Student: The target is the UPF0125 protein GXP23_05470 from Gammaproteobacteria, or possibly one domain of it: MSDLSNYSSKDATTIHVEVIFALPDEQTVIEVELPGQATVDDAIRQSKIMEKYPEIDLEINKTGIFGKLTKRDTVLHPDDRVEIYRPLIADPKAIRKQRAKIRGKLKDY

The starting binder is a nanobody, numbered sequentially along its chain: QVQLVESGGGLVQAGDSLRLACAASGITDSIEDMGWFRQAPGKEREYIARIYLSNGRTYYADSVKGRYTISRDNAKNTAYLQMNSLKPEDTANYYCAAMTIGPDSDYDYPNYYWGQGTQVTVSS

Folding the sequences together gives this model.
Amino acid sequence: MSDLSNYSSKDATTIHVEVIFALPDEQTVIEVELPGQATVDDAIRQSKIMEKYPEIDLEINKTGIFGKLTKRDTVLHPDDRVEIYRPLIADPKAIRKQRAKIRGKLKDY
Amino acid sequence: QVQLVESGGGLVQAGDSLRLACAASGITDSIEDMGWFRQAPGKEREYIARIYLSNGRTYYADSVKGRYTISRDNAKNTAYLQMNSLKPEDTANYYCAAMTIGPDSDYDYPNYYWGQGTQVTVSS
Repeated sequence: MSDLSNYSSKDATTIHVEVIFALPDEQTVIEVELPGQATVDDAIRQSKIMEKYPEIDLEINKTGIFGKLTKRDTVLHPDDRVEIYRPLIADPKAIRKQRAKIRGKLKDY
Repeated sequence: QVQLVESGGGLVQAGDSLRLACAASGITDSIEDMGWFRQAPGKEREYIARIYLSNGRTYYADSVKGRYTISRDNAKNTAYLQMNSLKPEDTANYYCAAMTIGPDSDYDYPNYYWGQGTQVTVSS
């Protein structure tokens, strides 16, 4: 049972989270209010952060919560911070080597 | 190597105040934000406050909003958590966290650093 002390009664069934695009020396922080059981994907859509950063492509940019890589269908807890990470800045040869190493695991993502 | 050291915890009575400090050392990358988590016995860890260094924005969980204030000392990598009007349900181990983003990370996710925690116990 979540601790409901100190919650406003009119917001007892909603959660507040933040969404960021994790950039060095610049972080746009967007607070969103979501229903309980909302997912990482729900938070990203509600935040409209991709309108500010049209370069974000969720097939490429990984997502996480507090530095831990997390699937987009993961259910959020109150006060989570959803983080969208930059793509790896690498030459194409390094990317091919990395993908070959992990391709047996991509089905979990 | 990076260390976060918390201090200022203790045993207090309901209605009292405490000020926690978290001193960061050994960090070579820019700290992007600092924050506080807490964990009560038998409960999951709860993120309660953070401060963003690039724009000074703060975030507070509803459970502490209005009672807690996070700040940073301009002279050093230290974050403070002023906790007022403490309640028994605030009893928890309080952990400091810092996020850094290096300019050349191999994959572009942040590094997180965690302190060992400082205990706050609030009796009625």

Where do they meet?

Tutor: The target offers strands bearing Glu18, Ile20, Val29, Glu31, Arg81 and Glu83, with loops that include Pro24, Gln27, Phe66, Asp79, Tyr85 and Arg86. The nanobody reaches this surface with all three CDR loops, while its framework residues Phe37 and Tyr47 rest against the target's Phe66. All structures and binding outcomes here are computed, not measured.

Student: Each mutant is built on the incumbent, the best design so far, and compared with it. What happens with threonine in place of the binder's Asp33, in CDR1?

Tutor: Predicted affinity decreases sharply. Asp33 forms a salt bridge with the target's Arg81, and the mutant has no reliable docked position. Threonine is polar but uncharged, which suggests that the negative charge matters. Asp33 stays.

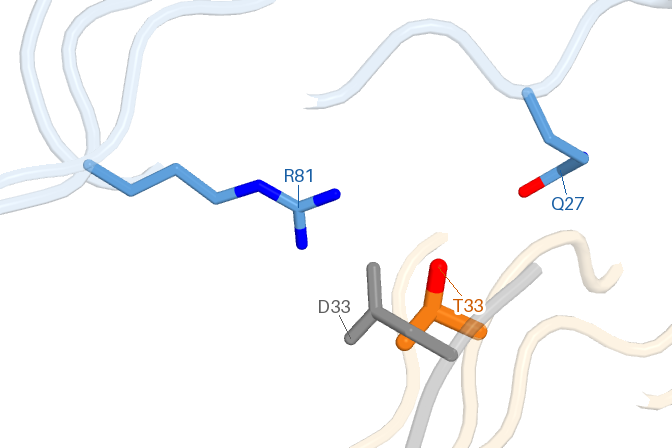
Threonine in place of Asp33 near Gln27 and Arg81, with the old side chain gray, the new one orange and target residues blue. Throughout, dashed lines are the polar contacts of just the one model drawn; the discussion ignores those that don't recur across predictions.

Student: And glycine in place of Asp108, in CDR3?

Tutor: The modelled interface improves, and this mutant becomes the incumbent. Asp108 lies against the target's Arg86, making a salt bridge and a backbone hydrogen bond, whereas glycine only grazes Tyr85, Arg86 and Pro87. The binder's Tyr109 gains contact with the target's Lys62, and its Glu46 is no longer near the like-charged Asp79. Glycine's flexibility may let the loop settle well enough to offset the lost bridge.

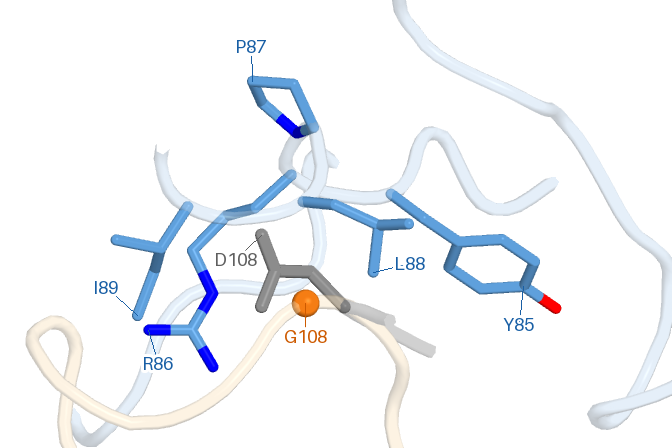
Glycine in place of Asp108, beside target residues Tyr85 to Ile89.

Student: What about phenylalanine in place of Pro110, also in CDR3?

Tutor: The modelled interface deteriorates badly, so the incumbent stands. Proline packs against the target's Tyr85. The larger ring also reaches Ile20, Ala22 and Glu83, but the binder's Ile101 loses contact with the target's Leu23 and Pro24. In this setting, the added bulk seems to displace another part of the loop.

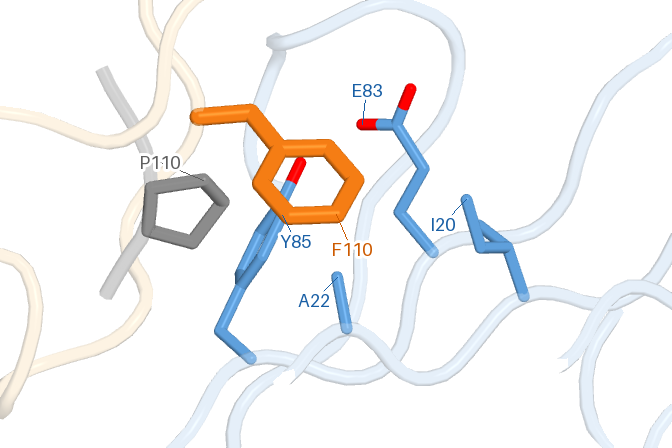
Phenylalanine in place of Pro110, with the target's Ile20, Ala22, Glu83 and Tyr85.

Student: How about glutamine in place of Asp33, leucine in place of Asn55 in CDR2, and leucine in place of Tyr112 in CDR3, all together?

Tutor: Predicted affinity decreases steeply, and none is kept. In the incumbent, Asp33 pairs with the target's Arg81, Asn55 brushes Gln27, and Tyr112 covers Phe66 and Gly67. The mutant gives up a charge and an aromatic ring at once, and its placement is too uncertain to apportion blame.

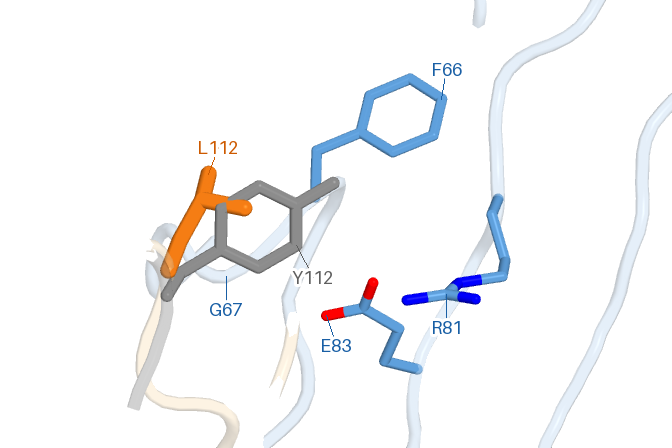
Leucine in place of Tyr112, laid onto the incumbent's pose, with the target's Phe66, Gly67, Arg81 and Glu83.

Student: What does phenylalanine in place of Met99, in CDR3, do?

Tutor: It makes predicted affinity decrease, so the incumbent holds. Methionine lightly touches the target's Ile20, Ala22, Arg81 and Glu83, and phenylalanine presses more closely on the last three. A rigid ring may fit awkwardly beside those charged residues here, though the contacts offer no clear explanation.

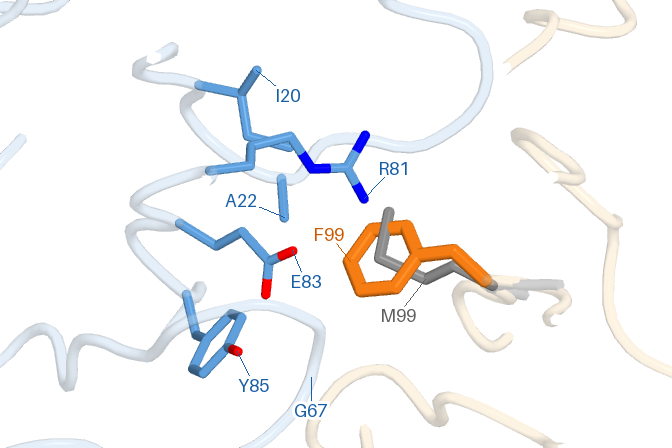
Phenylalanine in place of Met99, among target residues including Ile20, Ala22, Arg81 and Glu83.

Student: And alanine in place of Ser105, further along CDR3?

Tutor: Predicted affinity is essentially unchanged. Serine has no lasting contact with the target, and alanine just skims Arg86, while the binder's Met99 settles against the target's Arg81. The hydroxyl appears dispensable, but the substitution is not adopted.

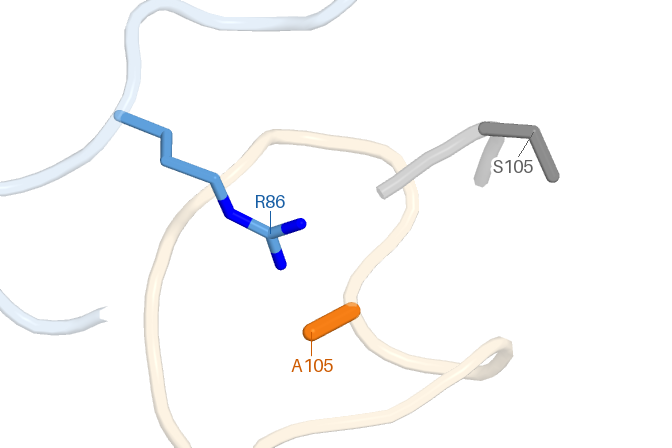
Alanine in place of Ser105 near the target's Arg86, with the old binder laid onto the new pose.

Student: What about leucine in place of Asp33?

Tutor: The modelled interface deteriorates severely, and no dependable pose emerges. Leucine branches much as aspartate does, but its hydrocarbon tip cannot pair with the target's Arg81. A similar shape is apparently not enough.

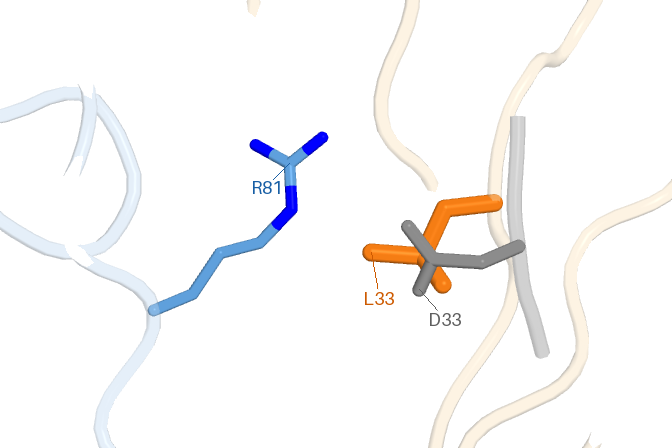
Leucine in place of Asp33, beside the target's Arg81.

Student: And glutamine in place of Asp33, by itself?

Tutor: A large decrease in predicted affinity follows, again with uncertain docking. Glutamine can form hydrogen bonds, but it is longer and neutral, so it cannot reproduce the salt bridge to the target's Arg81. This substitution alone could account for the earlier triple mutant's result. Asp33 remains.

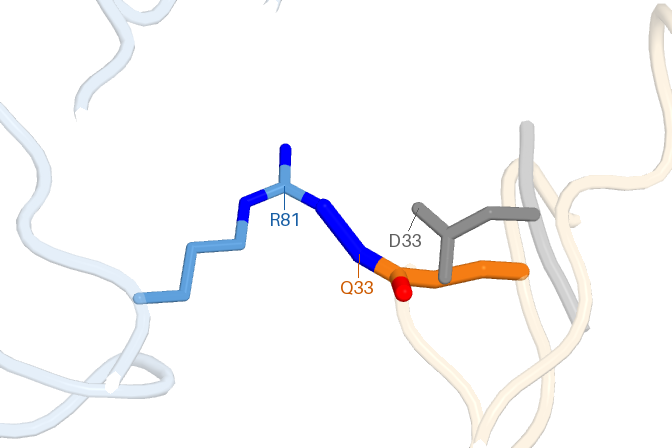
Glutamine in place of Asp33, beside the target's Arg81.

Student: Take glutamate in place of Tyr52 and phenylalanine in place of Tyr59, both in CDR2, with leucine in place of Ile101 in CDR3. What then?

Tutor: The modelled interface deteriorates greatly, and all three are discarded. Tyr52 hydrogen-bonds to the target's Glu18 and Arg81, Tyr59 to Asp79 and the His16 backbone, and Ile101 nestles against Ala22, Leu23 and Pro24. The mutant cannot be placed with confidence. Glutamate might repel the target's Glu18, and phenylalanine lacks tyrosine's hydroxyl, but the effects cannot be separated.

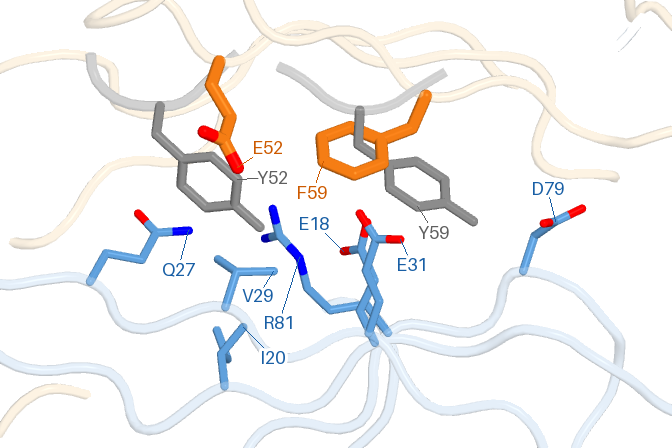
Phenylalanine in place of Tyr59 and glutamate in place of Tyr52, with target residues including Glu18, Val29, Asp79 and Arg81.

Student: How does glycine in place of Ser54, in CDR2, fare?

Tutor: The modelled interface holds about level, and serine is retained. Either residue makes only glancing contact with the target's Gln27, so the side chain seems to contribute little in this design.

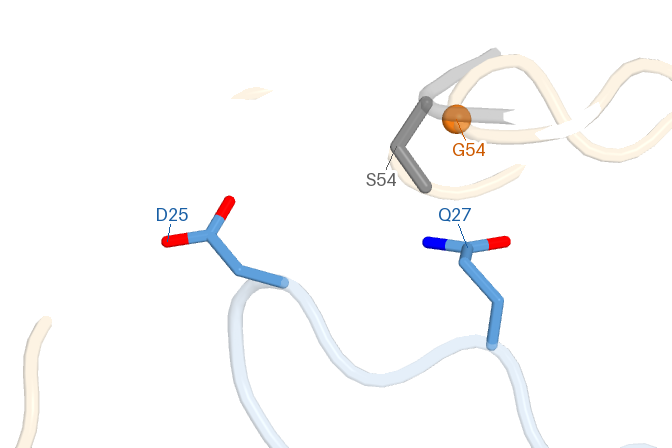
Glycine in place of Ser54, near the target's Asp25 and Gln27.

Student: And leucine in place of Tyr59?

Tutor: Predicted affinity decreases markedly. Tyrosine lies across the target's His16, Glu18, Glu31 and Asp79, hydrogen-bonding to Asp79 and the His16 backbone. Leucine packs only against Glu18 and Val29, and the binder's Tyr109 loses the target's Tyr85. A shorter, nonpolar side chain seems ill suited to this acidic patch, and Tyr59 stays.

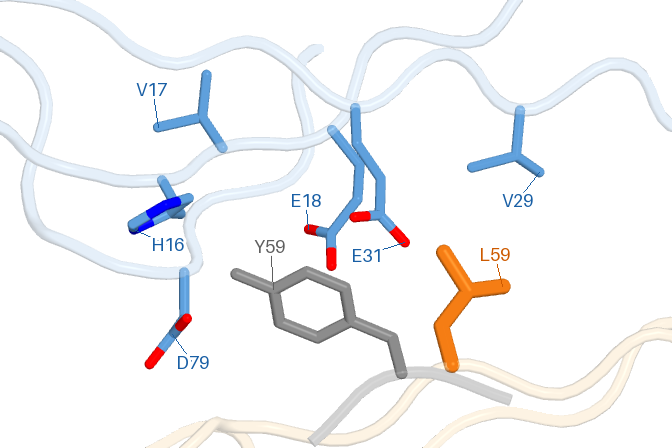
Leucine in place of Tyr59, with target residues including His16, Glu18, Val29 and Asp79.

Student: What about aspartate in place of Glu32 in CDR1, alanine in place of Asp33, and aspartate in place of Gly108?

Tutor: The modelled interface deteriorates drastically, leaving the incumbent in place. Glu32 rests on the target's Pro24 and hydrogen-bonds to the backbone of Asp25, despite their like charges. The mutant shortens that side chain, removes the partner of the target's Arg81 and undoes the glycine substitution, and no trustworthy pose results. Losing Asp33 is the likeliest cause, though it is not isolated here.

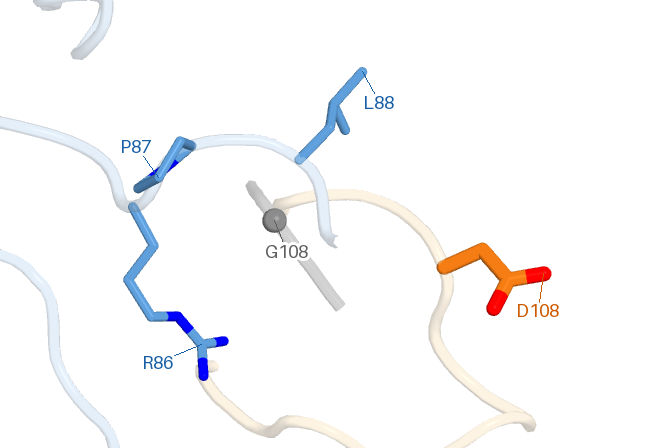
Aspartate in place of Gly108, laid onto the incumbent's pose, with the target's Arg86, Pro87 and Leu88.

Student: And isoleucine in place of Tyr59?

Tutor: Predicted affinity decreases by a wide margin, so this is dropped too. Like leucine, isoleucine contacts the target's Glu18 and Val29 without the hydrogen bonds to His16 and Asp79. The binder's Tyr52 also loses its hydrogen bond to Glu18. Both aliphatic mutants point to a need for tyrosine's reach and hydroxyl.

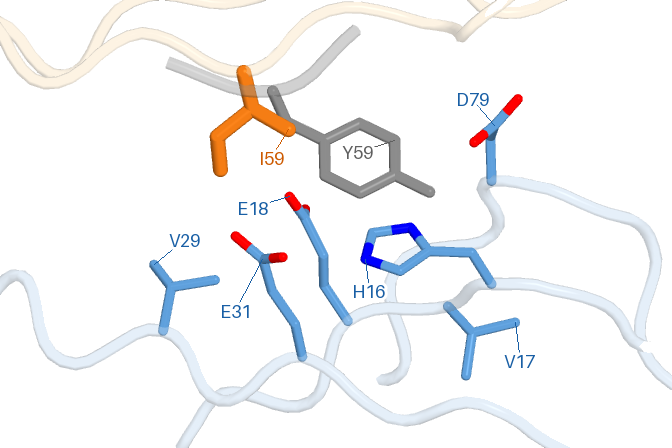
Isoleucine in place of Tyr59, with target residues including His16, Glu18, Val29 and Asp79.

Student: What comes of threonine in place of Tyr112?

Tutor: The modelled interface deteriorates heavily, and the binder's position becomes uncertain. Tyrosine's ring covers the target's Phe66 and Gly67. Threonine keeps a hydroxyl but is probably too small to cover that surface, so Tyr112 remains.

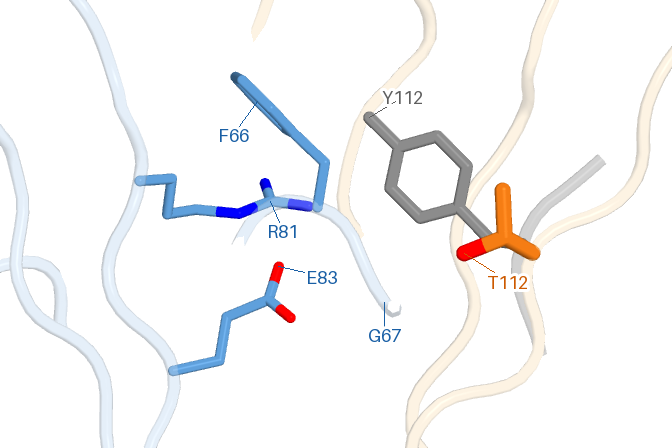
Threonine in place of Tyr112, with the target's Phe66, Gly67, Arg81 and Glu83.

Student: Now tyrosine in place of Glu32, phenylalanine in place of Met99 and phenylalanine in place of Pro110, together?

Tutor: Predicted affinity increases, making this mutant the incumbent. Tyr32 trades glutamate's contacts with the target's Pro24 and Asp25 for packing against Ile20 and Gln27 and a backbone hydrogen bond to Gln27, ending the like-charge encounter. Phe99 rests on the target's Ala22, and Phe110 on Gly67 and Tyr85. The binder's Ser54 and Tyr109 gain backbone hydrogen bonds to Gln27 and Arg86 respectively, and its Arg57 forms a salt bridge with Glu18, although Tyr109 loses its packing against Lys62 and Tyr85.

Student: Yet each phenylalanine lowers predicted affinity alone. Does Tyr32 get the credit?

Tutor: It never appears alone, so the credit belongs to the combination. Both phenylalanines sit differently here, with neither packing against the target's Glu83, which suggests that their fit depends on their neighbours.

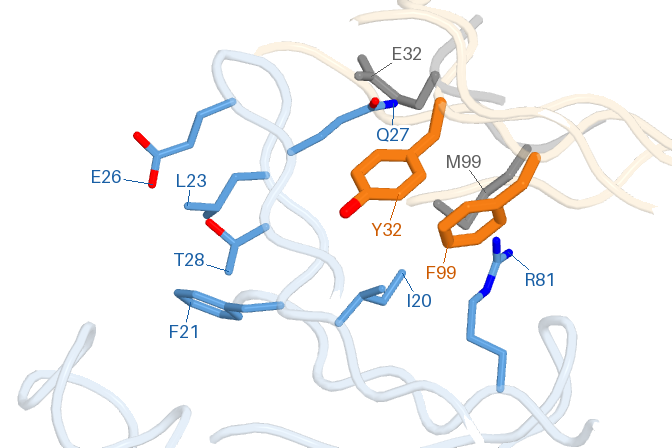
Tyrosine in place of Glu32 and phenylalanine in place of Met99, with target residues including Ile20, Gln27 and Arg81.

Student: What about isoleucine in place of Arg50, in CDR2?

Tutor: The modelled interface deteriorates sharply. Arginine, though close to the like-charged Arg81 of the target, forms a salt bridge with Glu18, hydrogen-bonds to the Asp79 backbone and packs against Phe66. Isoleucine keeps only the packing. The binder's Arg57 loses its own bridge to Glu18, and a new contact between the binder's Tyr47 and Asp79 apparently cannot compensate. Arg50 stays.

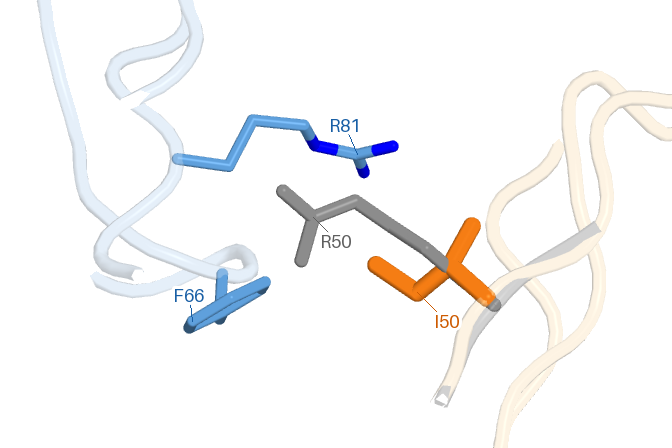
Isoleucine in place of Arg50 near the target's Phe66 and Arg81, with the old binder laid onto the new pose.

Student: And threonine in place of Leu53, also in CDR2?

Tutor: Predicted affinity increases, and this becomes the incumbent. Leucine scarcely meets the target's Gln27, whereas threonine hydrogen-bonds to it. A small hydroxyl-bearing side chain plausibly suits that polar neighbour better. The binder's Gly108 also gains a backbone hydrogen bond with the target's Pro87.

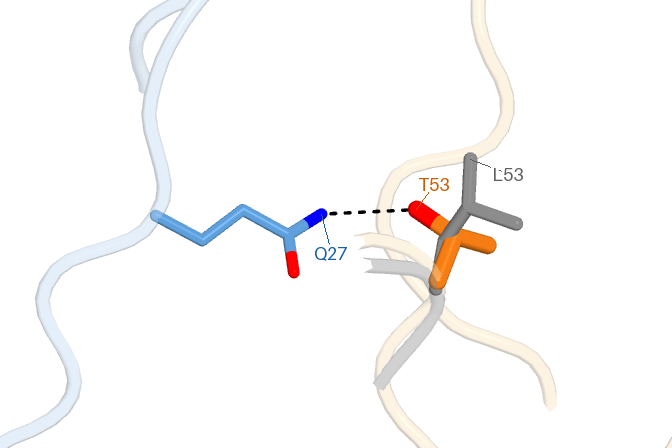
Threonine in place of Leu53, beside the target's Gln27.

Student: How about glutamine in place of Arg50?

Tutor: Predicted affinity decreases greatly, and arginine is kept. Glutamine only brushes the target's Glu18, Phe66 and Arg81, without the salt bridge or the bond to Asp79. The binder's Tyr47 again reaches Asp79, but its Tyr52 stops packing against Glu18 and its Arg57 loses a hydrogen bond to the Val29 backbone. With neither neutral replacement serving, arginine's charge and length both probably matter.

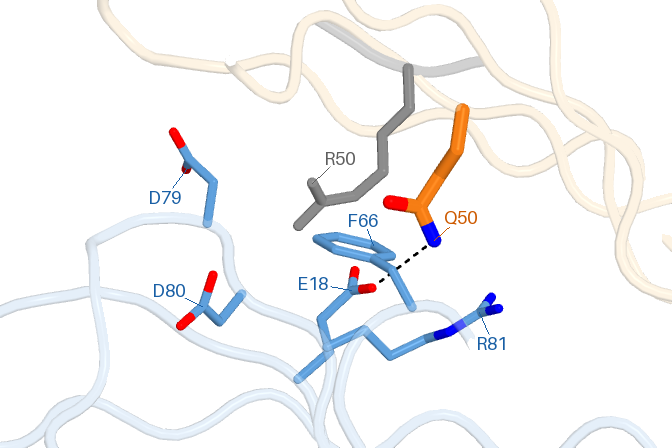
Glutamine in place of Arg50, with target residues including Glu18, Phe66, Asp79 and Arg81.

Student: Which design comes out best overall?

Tutor: The one carrying Tyr32, Thr53, Phe99, Gly108 and Phe110. Its modelled interface is confidently placed and improves greatly on the start. Its sequence is: QVQLVESGGGLVQAGDSLRLACAASGITDSIYDMGWFRQAPGKEREYIARIYTSNGRTYYADSVKGRYTISRDNAKNTAYLQMNSLKPEDTANYYCAAFTIGPDSDYGYFNYYWGQGTQVTVSS

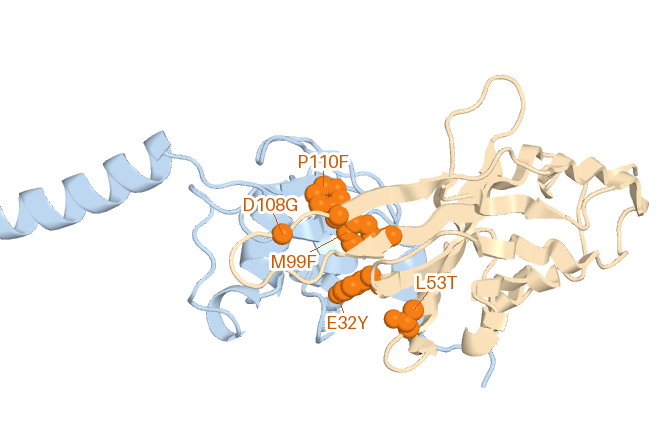
The whole final complex, with the target pale blue, the binder pale orange and side chains that differ from the start as orange spheres.

Student: So what does this target want from a binder?

Tutor: The predictions favor complementary charges, with the binder's Asp33 facing the target's Arg81 and its Arg50 facing Glu18. They favor tyrosine at binder position 59, reaching His16 and Asp79, and at 112, covering Phe66 and Gly67. Tyr52 and Ile101 also hold steady contacts, though neither is changed alone.

They also favor a small hydrogen-bonding side chain at 53 for the target's Gln27, glycine over aspartate at 108, and aromatic rings at 32, 99 and 110 as a set. Positions 54 and 105 seem tolerant of smaller residues. What they warn against is neutralizing 33 or 50, putting smaller nonaromatic residues at 59 or 112, and adding phenylalanine at 99 or 110 by itself.